# Notebook: a nanobody against archaeal thioredoxin 1

The target was thioredoxin 1 from Archaea, a member of a family of small proteins that carry out thiol-disulfide exchange.

Target, thioredoxin 1: MEVKVLDFTGKWCSTCIVLDKILESEVIPKYKGRVEFAKIDIEEKENLAEQHEILSVPTLILLKDGEEVWRKSGSISKDEVIKKLDEAVK

The binder was a nanobody, numbered sequentially along the chain shown. Structures and outcomes alike were computed: each mutation's effect was inferred from how a structure prediction model judged the interface, not from a measurement.

Starting nanobody: QVQLVESGGGSVQAGGSLRLSCVASGDTFSIYIMGWFRQAPGKEREGVAALIVQIELPYYADSVKGRFTVSLDNAKNTVYLQMNSLKPEDTALYYCAATTNANISALRPESYAYWGQGTQVTVSA

In silico complex, binder last:
Amino acid sequence: MEVKVLDFTGKWCSTCIVLDKILESEVIPKYKGRVEFAKIDIEEKENLAEQHEILSVPTLILLKDGEEVWRKSGSISKDEVIKKLDEAVK
Amino acid sequence: QVQLVESGGGSVQAGGSLRLSCVASGDTFSIYIMGWFRQAPGKEREGVAALIVQIELPYYADSVKGRFTVSLDNAKNTVYLQMNSLKPEDTALYYCAATTNANISALRPESYAYWGQGTQVTVSA
Repeated sequence: MEVKVLDFTGKWCSTCIVLDKILESEVIPKYKGRVEFAKIDIEEKENLAEQHEILSVPTLILLKDGEEVWRKSGSISKDEVIKKLDEAVK
Repeated sequence: QVQLVESGGGSVQAGGSLRLSCVASGDTFSIYIMGWFRQAPGKEREGVAALIVQIELPYYADSVKGRFTVSLDNAKNTVYLQMNSLKPEDTALYYCAATTNANISALRPESYAYWGQGTQVTVSA
């Protein structure tokens, strides 16, 4: 069972910058070796963003063995991300 | 439409290595994920490894983790399966597969729309 987080982001997106800093400092280290994170710029990967039906940034998608089990856009709290990741890795 | 052609199968002794290749042609830009599957006689086809091609994000079956590596050569539209430390249990017909849909079970054959012809891998004790 493999857990991955797709982080759809944009260069112009101040809320993305804030979220990505929180993920890098407080979330990614907690799950190193258990969860793989992929940061995806929607302007560089337009087809991938379309395939995942991304409507806005930031958007986090949690994949469990490739299947989406959760997504959230916009205002995303650290605590909610940790809660969903703890549930997925169990 | 996508066409897939596998190559690189063969016979090897246990502990050996093989590299399988899968060349994709046609509407390759639309491919979301490419996967490797295998089917041994009397068994169901099972997922081995897969790769979200645009970001090279891999998935592996537990039985092959640490031994097999999936990779992409974007310039050649080719996905590879490097198989190391081969075991007799790895003997199977290996298939390349692809789909254009996201949010799929990466290692379930039912998720994939396009399939190659298969290449035989035989591992002797």

The site combined a helix carrying N47, L48, Q51 and H52, strand residues including E2, K4, I40, E67 and E68, and a loop with D65 and G66. It offered a greasy patch around L48 and I40, polar helix side chains, and many acidic groups.

In the starting model, CDR1 lay against the helix, with Y32 packed on L48, Q51 and H52. CDR2 covered the middle: I55 on I40 and L48, L57 on K4 and E36, Y59 on E2, K4, D65 and G66. CDR3 ran beside the acidic strand, where N103 met H52 and E68, S105 met E67, and A106 held D65 through its backbone. This was the first working design.

## N103L

N103L, applied to this binder, was predicted to yield a much looser binder of the target. In the working design, N103 in CDR3 hydrogen-bonded to H52 and E68 and packed against E68. The model could not place L103 reliably, so its contacts are unknown. The likely reason is polarity: leucine cannot hydrogen-bond through its side chain to either partner. The working design kept N103.

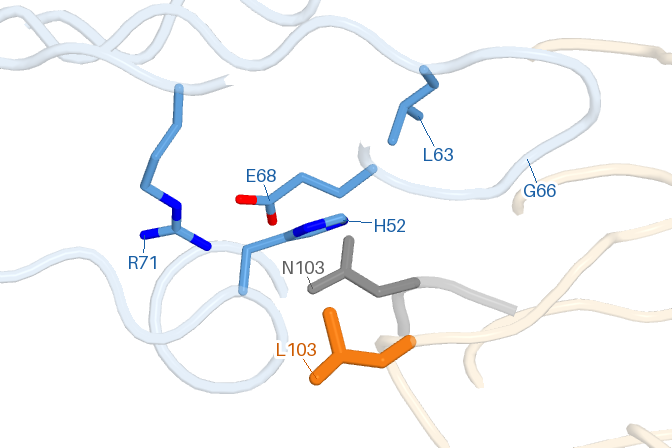
N103L laid onto the earlier design's pose, with the old side chain gray, the new one orange and target residues, including H52 and E68, blue. Dashes in these pictures mark polar contacts in a single prediction; the text follows the consensus of the predictions, so the two can differ.

## S105I

Against the working design, the S105I variant was predicted to lose on affinity by a wide margin. S105, also in CDR3, had hydrogen-bonded to the target's E67 and packed on it. No dependable position emerged for I105. Isoleucine is bulkier and has no polar group to offer a charged glutamate, which probably counted against it. S105 stayed.

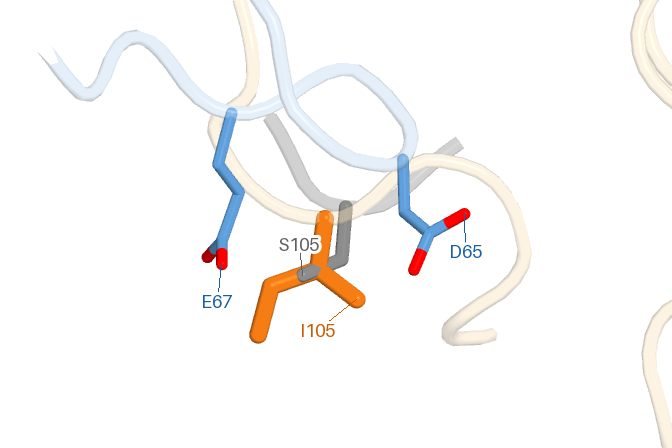
S105I laid onto the earlier design's pose, beside target residues D65 and E67.

## N103A and S105D

Following N103A and S105D together, the target was expected to be bound far worse than by the working design. The pair altered both polar CDR3 contacts: N103 with H52 and E68, and S105 with E67. Neither new side chain was placed with confidence. Alanine removes the polar group at 103, while aspartate brings a negative charge towards an already acidic strand; either could have done the harm, and the pair does not separate them. Neither mutation was carried forward.

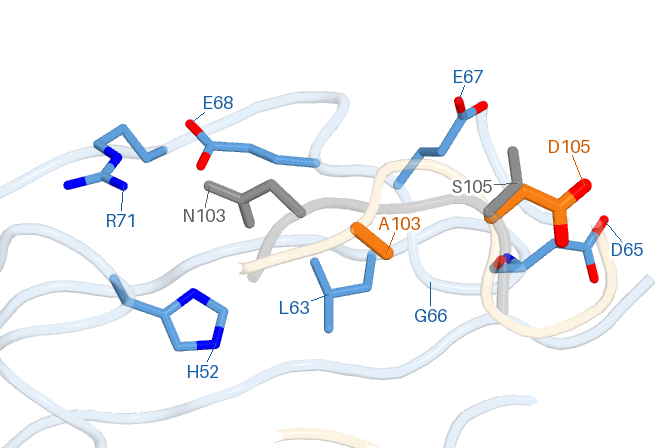
N103A and S105D laid onto the earlier design's pose, with target residues including H52, D65, E67 and E68.

## Y59R and N103T

Y59R with N103T, applied to this binder, was modelled as yielding a much looser binder of the target. Y59 in CDR2 had packed across E2, K4, D65 and G66, and N103 had its bonds to H52 and E68. Neither replacement had a trustworthy pose. Arginine might have been expected to suit the acidic residues, but it gives up tyrosine's aromatic ring and brings a positive charge near K4. Threonine is polar yet shorter-reaching than asparagine. The blame cannot be divided, and the working design was unchanged.

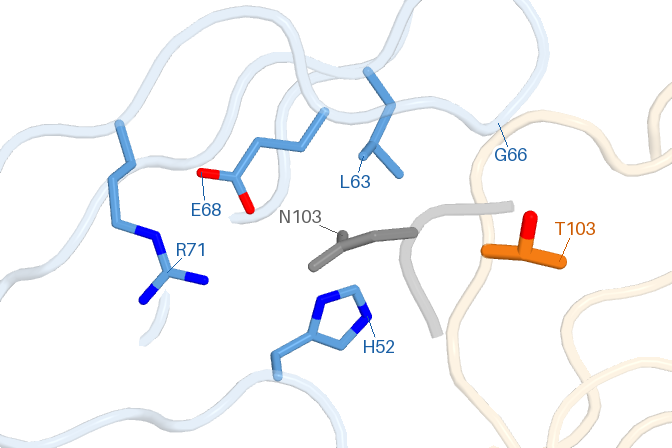
N103T laid onto the earlier design's pose, near target residues H52, G66 and E68.

## I55V and L57F

Against the working design, the variant with I55V and L57F was predicted to tie on affinity. I55 had packed on I40 and L48 of the target; V55 sat on A38 and I40 instead. L57 had packed on K4 and E36, while F57 spread over K4, L6, E36, F37 and A38. The backbone hydrogen bond from Y60 to E2 disappeared. The larger ring's extra contact may have been offset by losses elsewhere, though the pair leaves each mutation's share unknown. With no gain, I55 and L57 were retained.

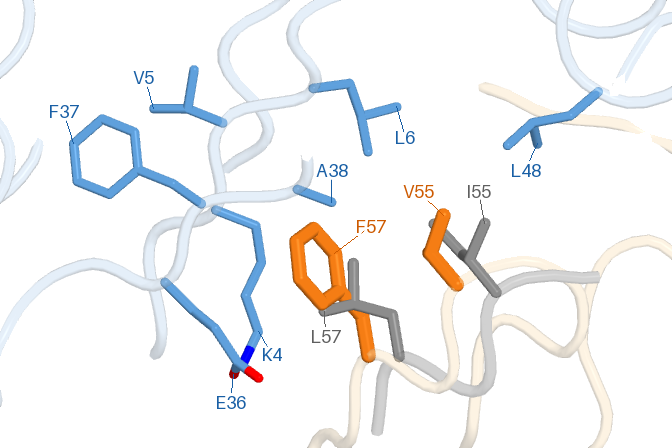
I55V and L57F in CDR2, with target residues including K4, E36, A38 and L48.

## I33L

Following I33L, the target was predicted to be bound better than by the working design. Residue 33 lies in CDR1 and had no steady contact with the target, either as isoleucine or as leucine. Some contacts were even lost: the salt bridge from K65 to E2, the backbone pairing of I104 with E67, and the packing of S105 on E67. The contacts therefore do not explain the gain. Since the two side chains are equally large and greasy, a subtle change in packing inside the nanobody is possible but unproven. I33L was carried forward, and the working design now had L33.

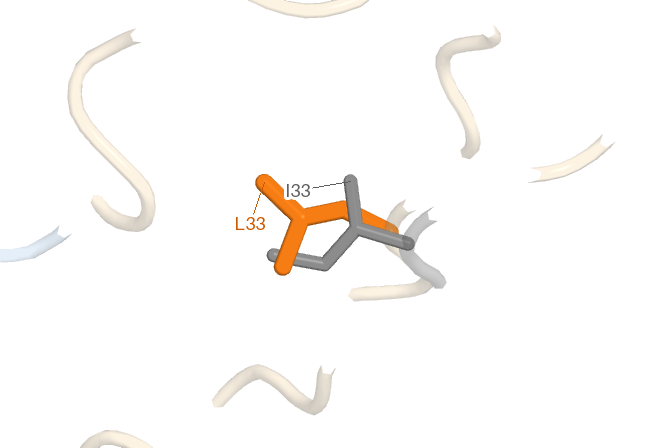
I33L in CDR1, where no target residue is close enough to be drawn.

## N103G and A106P

N103G with A106P, applied to the new working design, was predicted to yield a far looser binder of the target. G103 kept only a backbone pairing with E68, losing the side-chain bonds to H52 and E68. At 106, alanine's backbone pairing with D65 gave way to proline packing on D65 and G66. K65 regained its salt bridge with E2, but Y59 no longer packed on D65 and Y60 lost its bond to E2. Glycine has no side chain to replace asparagine's, and proline's ring restricts the backbone; both may have contributed. Both mutations were dropped.

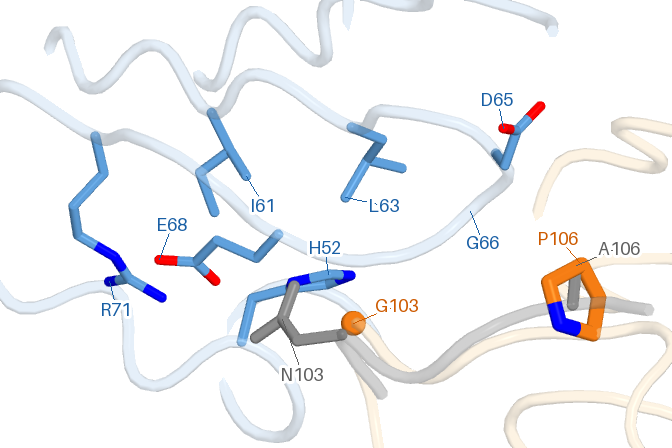
N103G and A106P in CDR3, with target residues including H52, D65, G66 and E68.

## S30V and Y32K

Against the working design, the variant with S30V and Y32K was expected to lose heavily on affinity. Both positions are in CDR1. S30 had bonded to Q51 through its backbone, while Y32 packed on L48, Q51 and H52 and hydrogen-bonded to H52. Neither new residue was positioned reliably. Lysine lacks the aromatic face that tyrosine laid on the helix, which is a plausible cause, although S30V was not tested apart from it. S30 and Y32 remained.

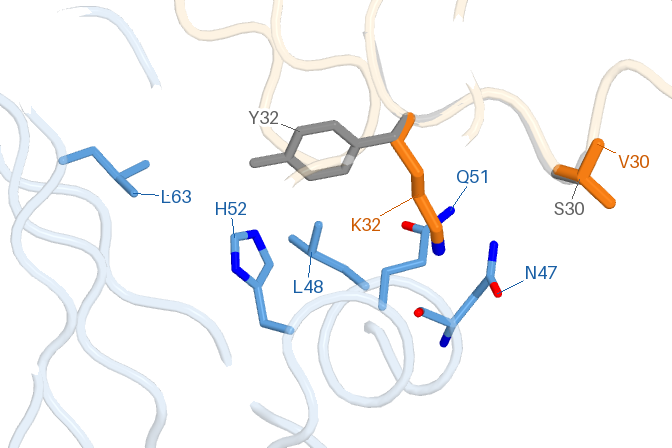
S30V and Y32K laid onto the earlier design's pose, with target residues including L48, Q51 and H52.

## I52L and A102V

Following I52L and A102V, the target was predicted to be bound better than by the working design. In CDR2, I52 had only brushed L48 and L63, whereas L52 packed on L48. In CDR3, V102 kept alanine's packing on Q51 and H52, with a larger side chain. Q54 gained a hydrogen bond to N47 and S105 again packed on E67; in exchange, Y32 lost its packing on Q51 and N103 its bond to H52. Fuller greasy contact with the helix may account for the gain, but the credit is shared. Both mutations joined L33 in the working design.

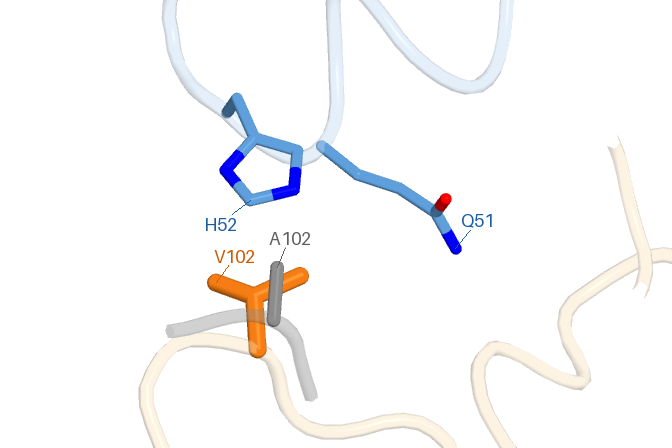
A102V in CDR3, against target residues Q51 and H52.

## Q54T and N103Y

Q54T with N103Y, applied to this binder, was modelled as yielding a much looser binder of the target. Q54 in CDR2 had been busy: its side chain bonded to N47, Q51 and the backbone of L48 and packed on N47 and L48, while its backbone bonded to K45. T54 kept only packing on L48. N103 had bonded to E68 and packed on it; Y103 made just glancing contact with Q51, E53, E68 and R71. Threonine is shorter than glutamine and tyrosine much bulkier than asparagine, so both changes may have hurt. Q54 and N103 stayed.

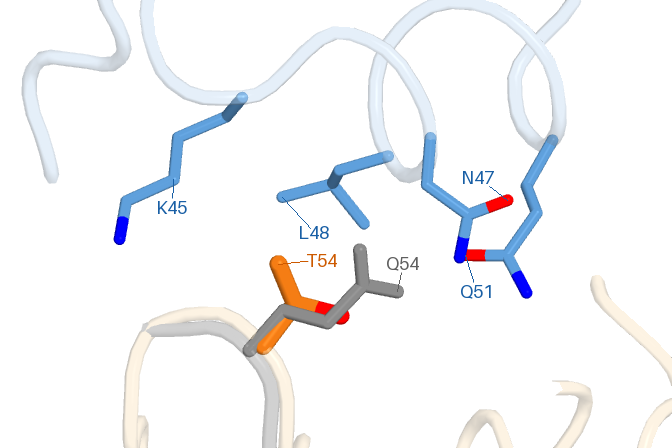
Q54T in CDR2, with target residues K45, N47, L48 and Q51.

## L57G

Against the working design, the L57G variant was predicted to lose on affinity, though less drastically than many of the earlier losers. L57 had packed on K4; G57 merely grazed K4 and E36. The disturbance reached its neighbours, as L52 no longer packed on L48 and Q54 lost its bonds to N47 and to the backbone of L48. Y32 regained packing on Q51, without rescuing the variant. Glycine's lack of a side chain, with nothing to cover K4, is the simplest explanation. L57 was kept.

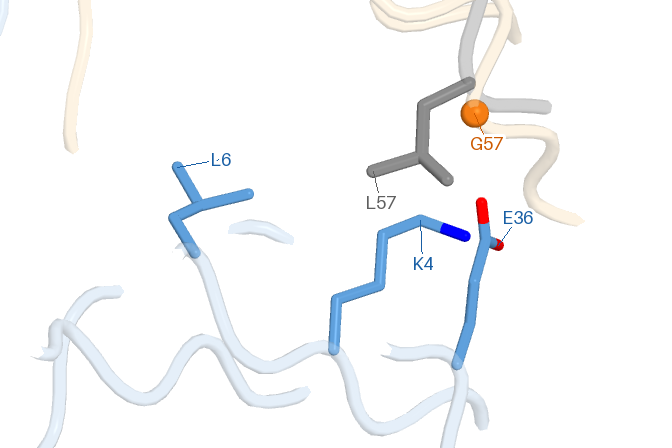
L57G in CDR2, with target residues K4, L6 and E36.

## V102A and S105K

Following V102A and S105K, the target was predicted to be bound as well as by the working design. A102 still packed on Q51 and H52. K105 came only loosely near D65 and E67, in place of serine's packing on E67, while I104 regained its backbone pairing with E67. Lysine's positive charge is at least compatible with this acidic stretch, which may be why it was tolerated. Whether V102A cost anything that S105K repaid cannot be told. V102 and S105 remained.

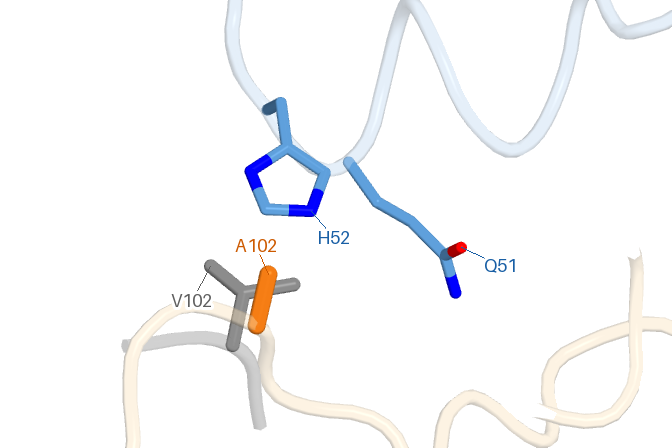
V102A in CDR3, with target residues Q51 and H52.

## I31T

I31T, applied to this binder, was predicted to yield a far looser binder of the target. I31 in CDR1 had touched Q51 only lightly, and T31 did the same. The one recorded loss was distant: N103 no longer hydrogen-bonded to E68. That bond may matter, but the direct contacts of residue 31 do not explain so large a drop. I31 stayed in the working design.

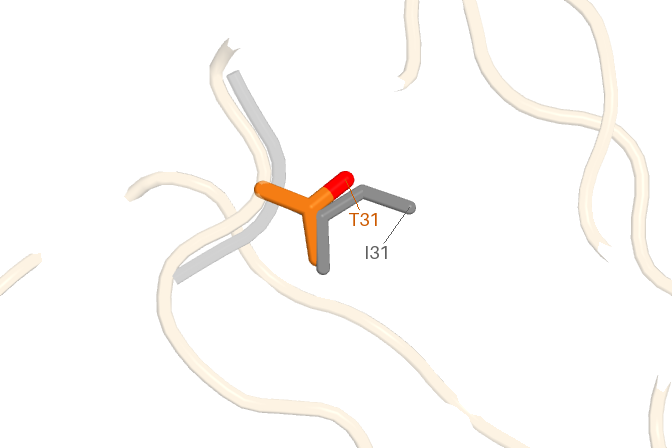
I31T in CDR1, where no target residue is close enough to be drawn.

## I55V and S105D

Against the working design, the variant with I55V and S105D was expected to lose on affinity by a large margin. V55 packed on I40 alone, where I55 had also covered K45 and L48. D105 lost serine's packing on E67 and sat close to D65, a residue of like charge. Q54 lost its bonds to N47 and Q51, and K65 its packing on E2. Repulsion between D105 and D65 is the likeliest reason, particularly as I55V had been tolerated alongside L57F, though not tested alone. Neither mutation was kept.

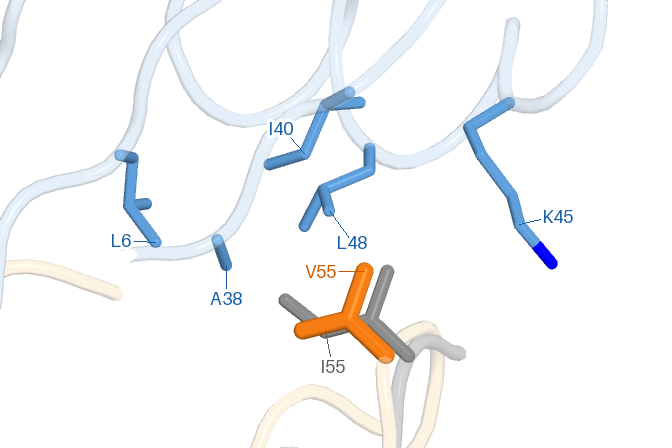
I55V in CDR2, with target residues including I40, K45 and L48.

## S30R

Following S30R, the target was predicted to be bound as well as by the working design. S30 had met Q51 through a backbone hydrogen bond, and R30 made the same bond. Because the backbone does the work here, the side chain could probably change without much consequence. With no improvement to carry forward, S30 remained.

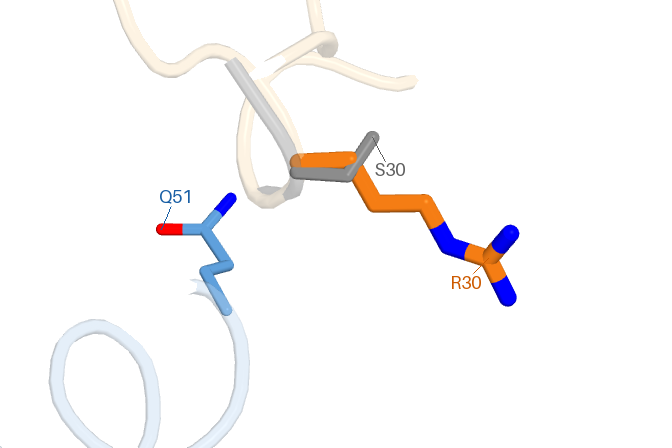
S30R in CDR1, with target residue Q51.

## S30R and A106I

S30R with A106I, applied to this binder, was predicted to yield a much looser binder of the target. R30 again kept the backbone bond to Q51. At 106, the backbone pairing with D65 was replaced by side-chain packing on D65 and G66, and Y59 lost its packing on those same two residues. K65 also left E2. Since S30R alone had tied, the drop points to A106I, probably because isoleucine is too bulky for this spot. A106 stayed.

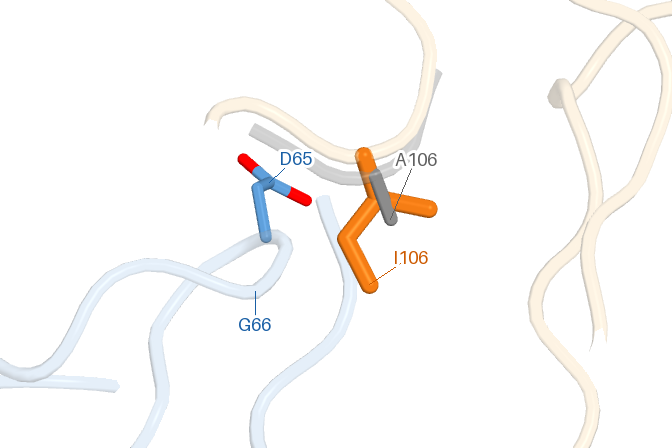
A106I in CDR3, with target residues D65 and G66.

## F29S

Against the working design, the F29S variant was predicted to tie on affinity. F29 in CDR1 was by then only grazing N47, and S29 did likewise. Q54 lost its hydrogen bond to N47, evidently at little cost. A side chain with so slight a contact probably had little binding to lose. F29 was left in place.

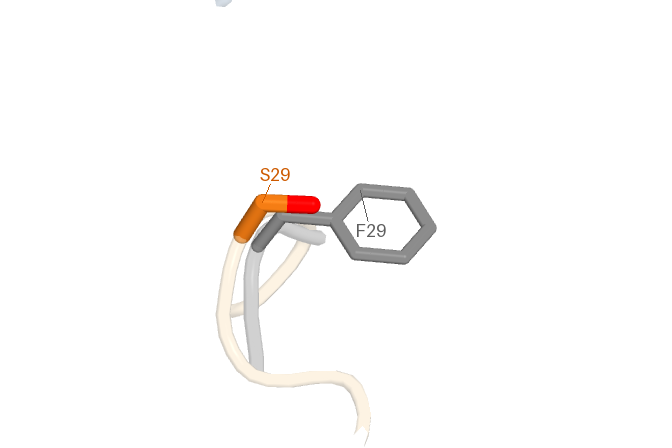
F29S in CDR1, where no target residue is close enough to be drawn.

## I31V and Y32F

Following I31V and Y32F, the target was expected to be bound far worse than by the working design. I31 had touched Q51 lightly; Y32 had packed on L48 and H52 and hydrogen-bonded to H52. Neither V31 nor F32 was placed dependably. Phenylalanine keeps the ring but lacks the hydroxyl, so the loss of the bond to H52 is a reasonable suspect. I31V may have contributed too, given how badly I31T had fared. I31 and Y32 were retained.

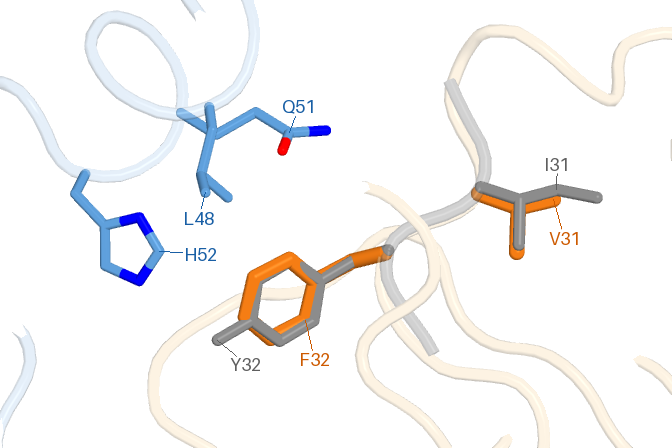
I31V and Y32F in CDR1, with target residues L48, Q51 and H52.

## The final design

The best design overall carried I33L, I52L and A102V, and was predicted to bind far better than the starting nanobody.

Final nanobody: QVQLVESGGGSVQAGGSLRLSCVASGDTFSIYLMGWFRQAPGKEREGVAALLVQIELPYYADSVKGRFTVSLDNAKNTVYLQMNSLKPEDTALYYCAATTNVNISALRPESYAYWGQGTQVTVSA

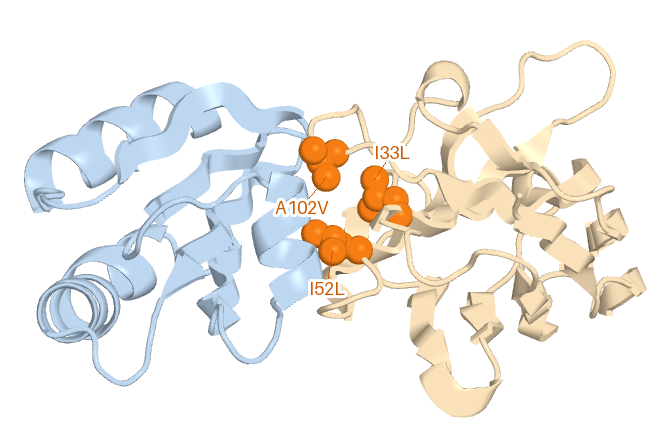
The whole final complex, with the target pale blue, the binder pale orange and the side chains that differ from the start shown as orange spheres.

## What this target wants from a binder

The predictions favor an aromatic, hydrogen-bonding side chain at 32, where tyrosine covers L48 and H52; lysine and phenylalanine both fared badly there, though each came with a second mutation. Close by, greasy residues at 52 and 55 suit L48 and I40. Leucine at 52 and valine at 102 came in together on a winning variant, so neither has proven credit, and alanine at 102 later tied alongside S105K. Position 57 wants a side chain with some greasy bulk: glycine lost, while phenylalanine was tolerated with I55V.

At 54, glutamine's reach serves N47, L48 and Q51, though its only replacement was tested together with N103Y. Tyrosine at 59 covers the ground between E2 and G66, with the same caution about its paired test.

Along the acidic strand, asparagine at 103 looks hardest to replace. Leucine failed alone, and alanine, threonine, glycine and tyrosine all failed in pairs. At 105, small and polar serine works and lysine was tolerated in a pair; greasy isoleucine is best avoided, and aspartate probably is too, near D65 and E67. Position 106 favors small alanine, which leaves the backbone free to pair with D65.

Positions 29 and 30 appear forgiving, as F29S and S30R each tied. Light contact is no guarantee of freedom, however: I31T lost heavily and I33L helped, neither for a reason the contacts reveal.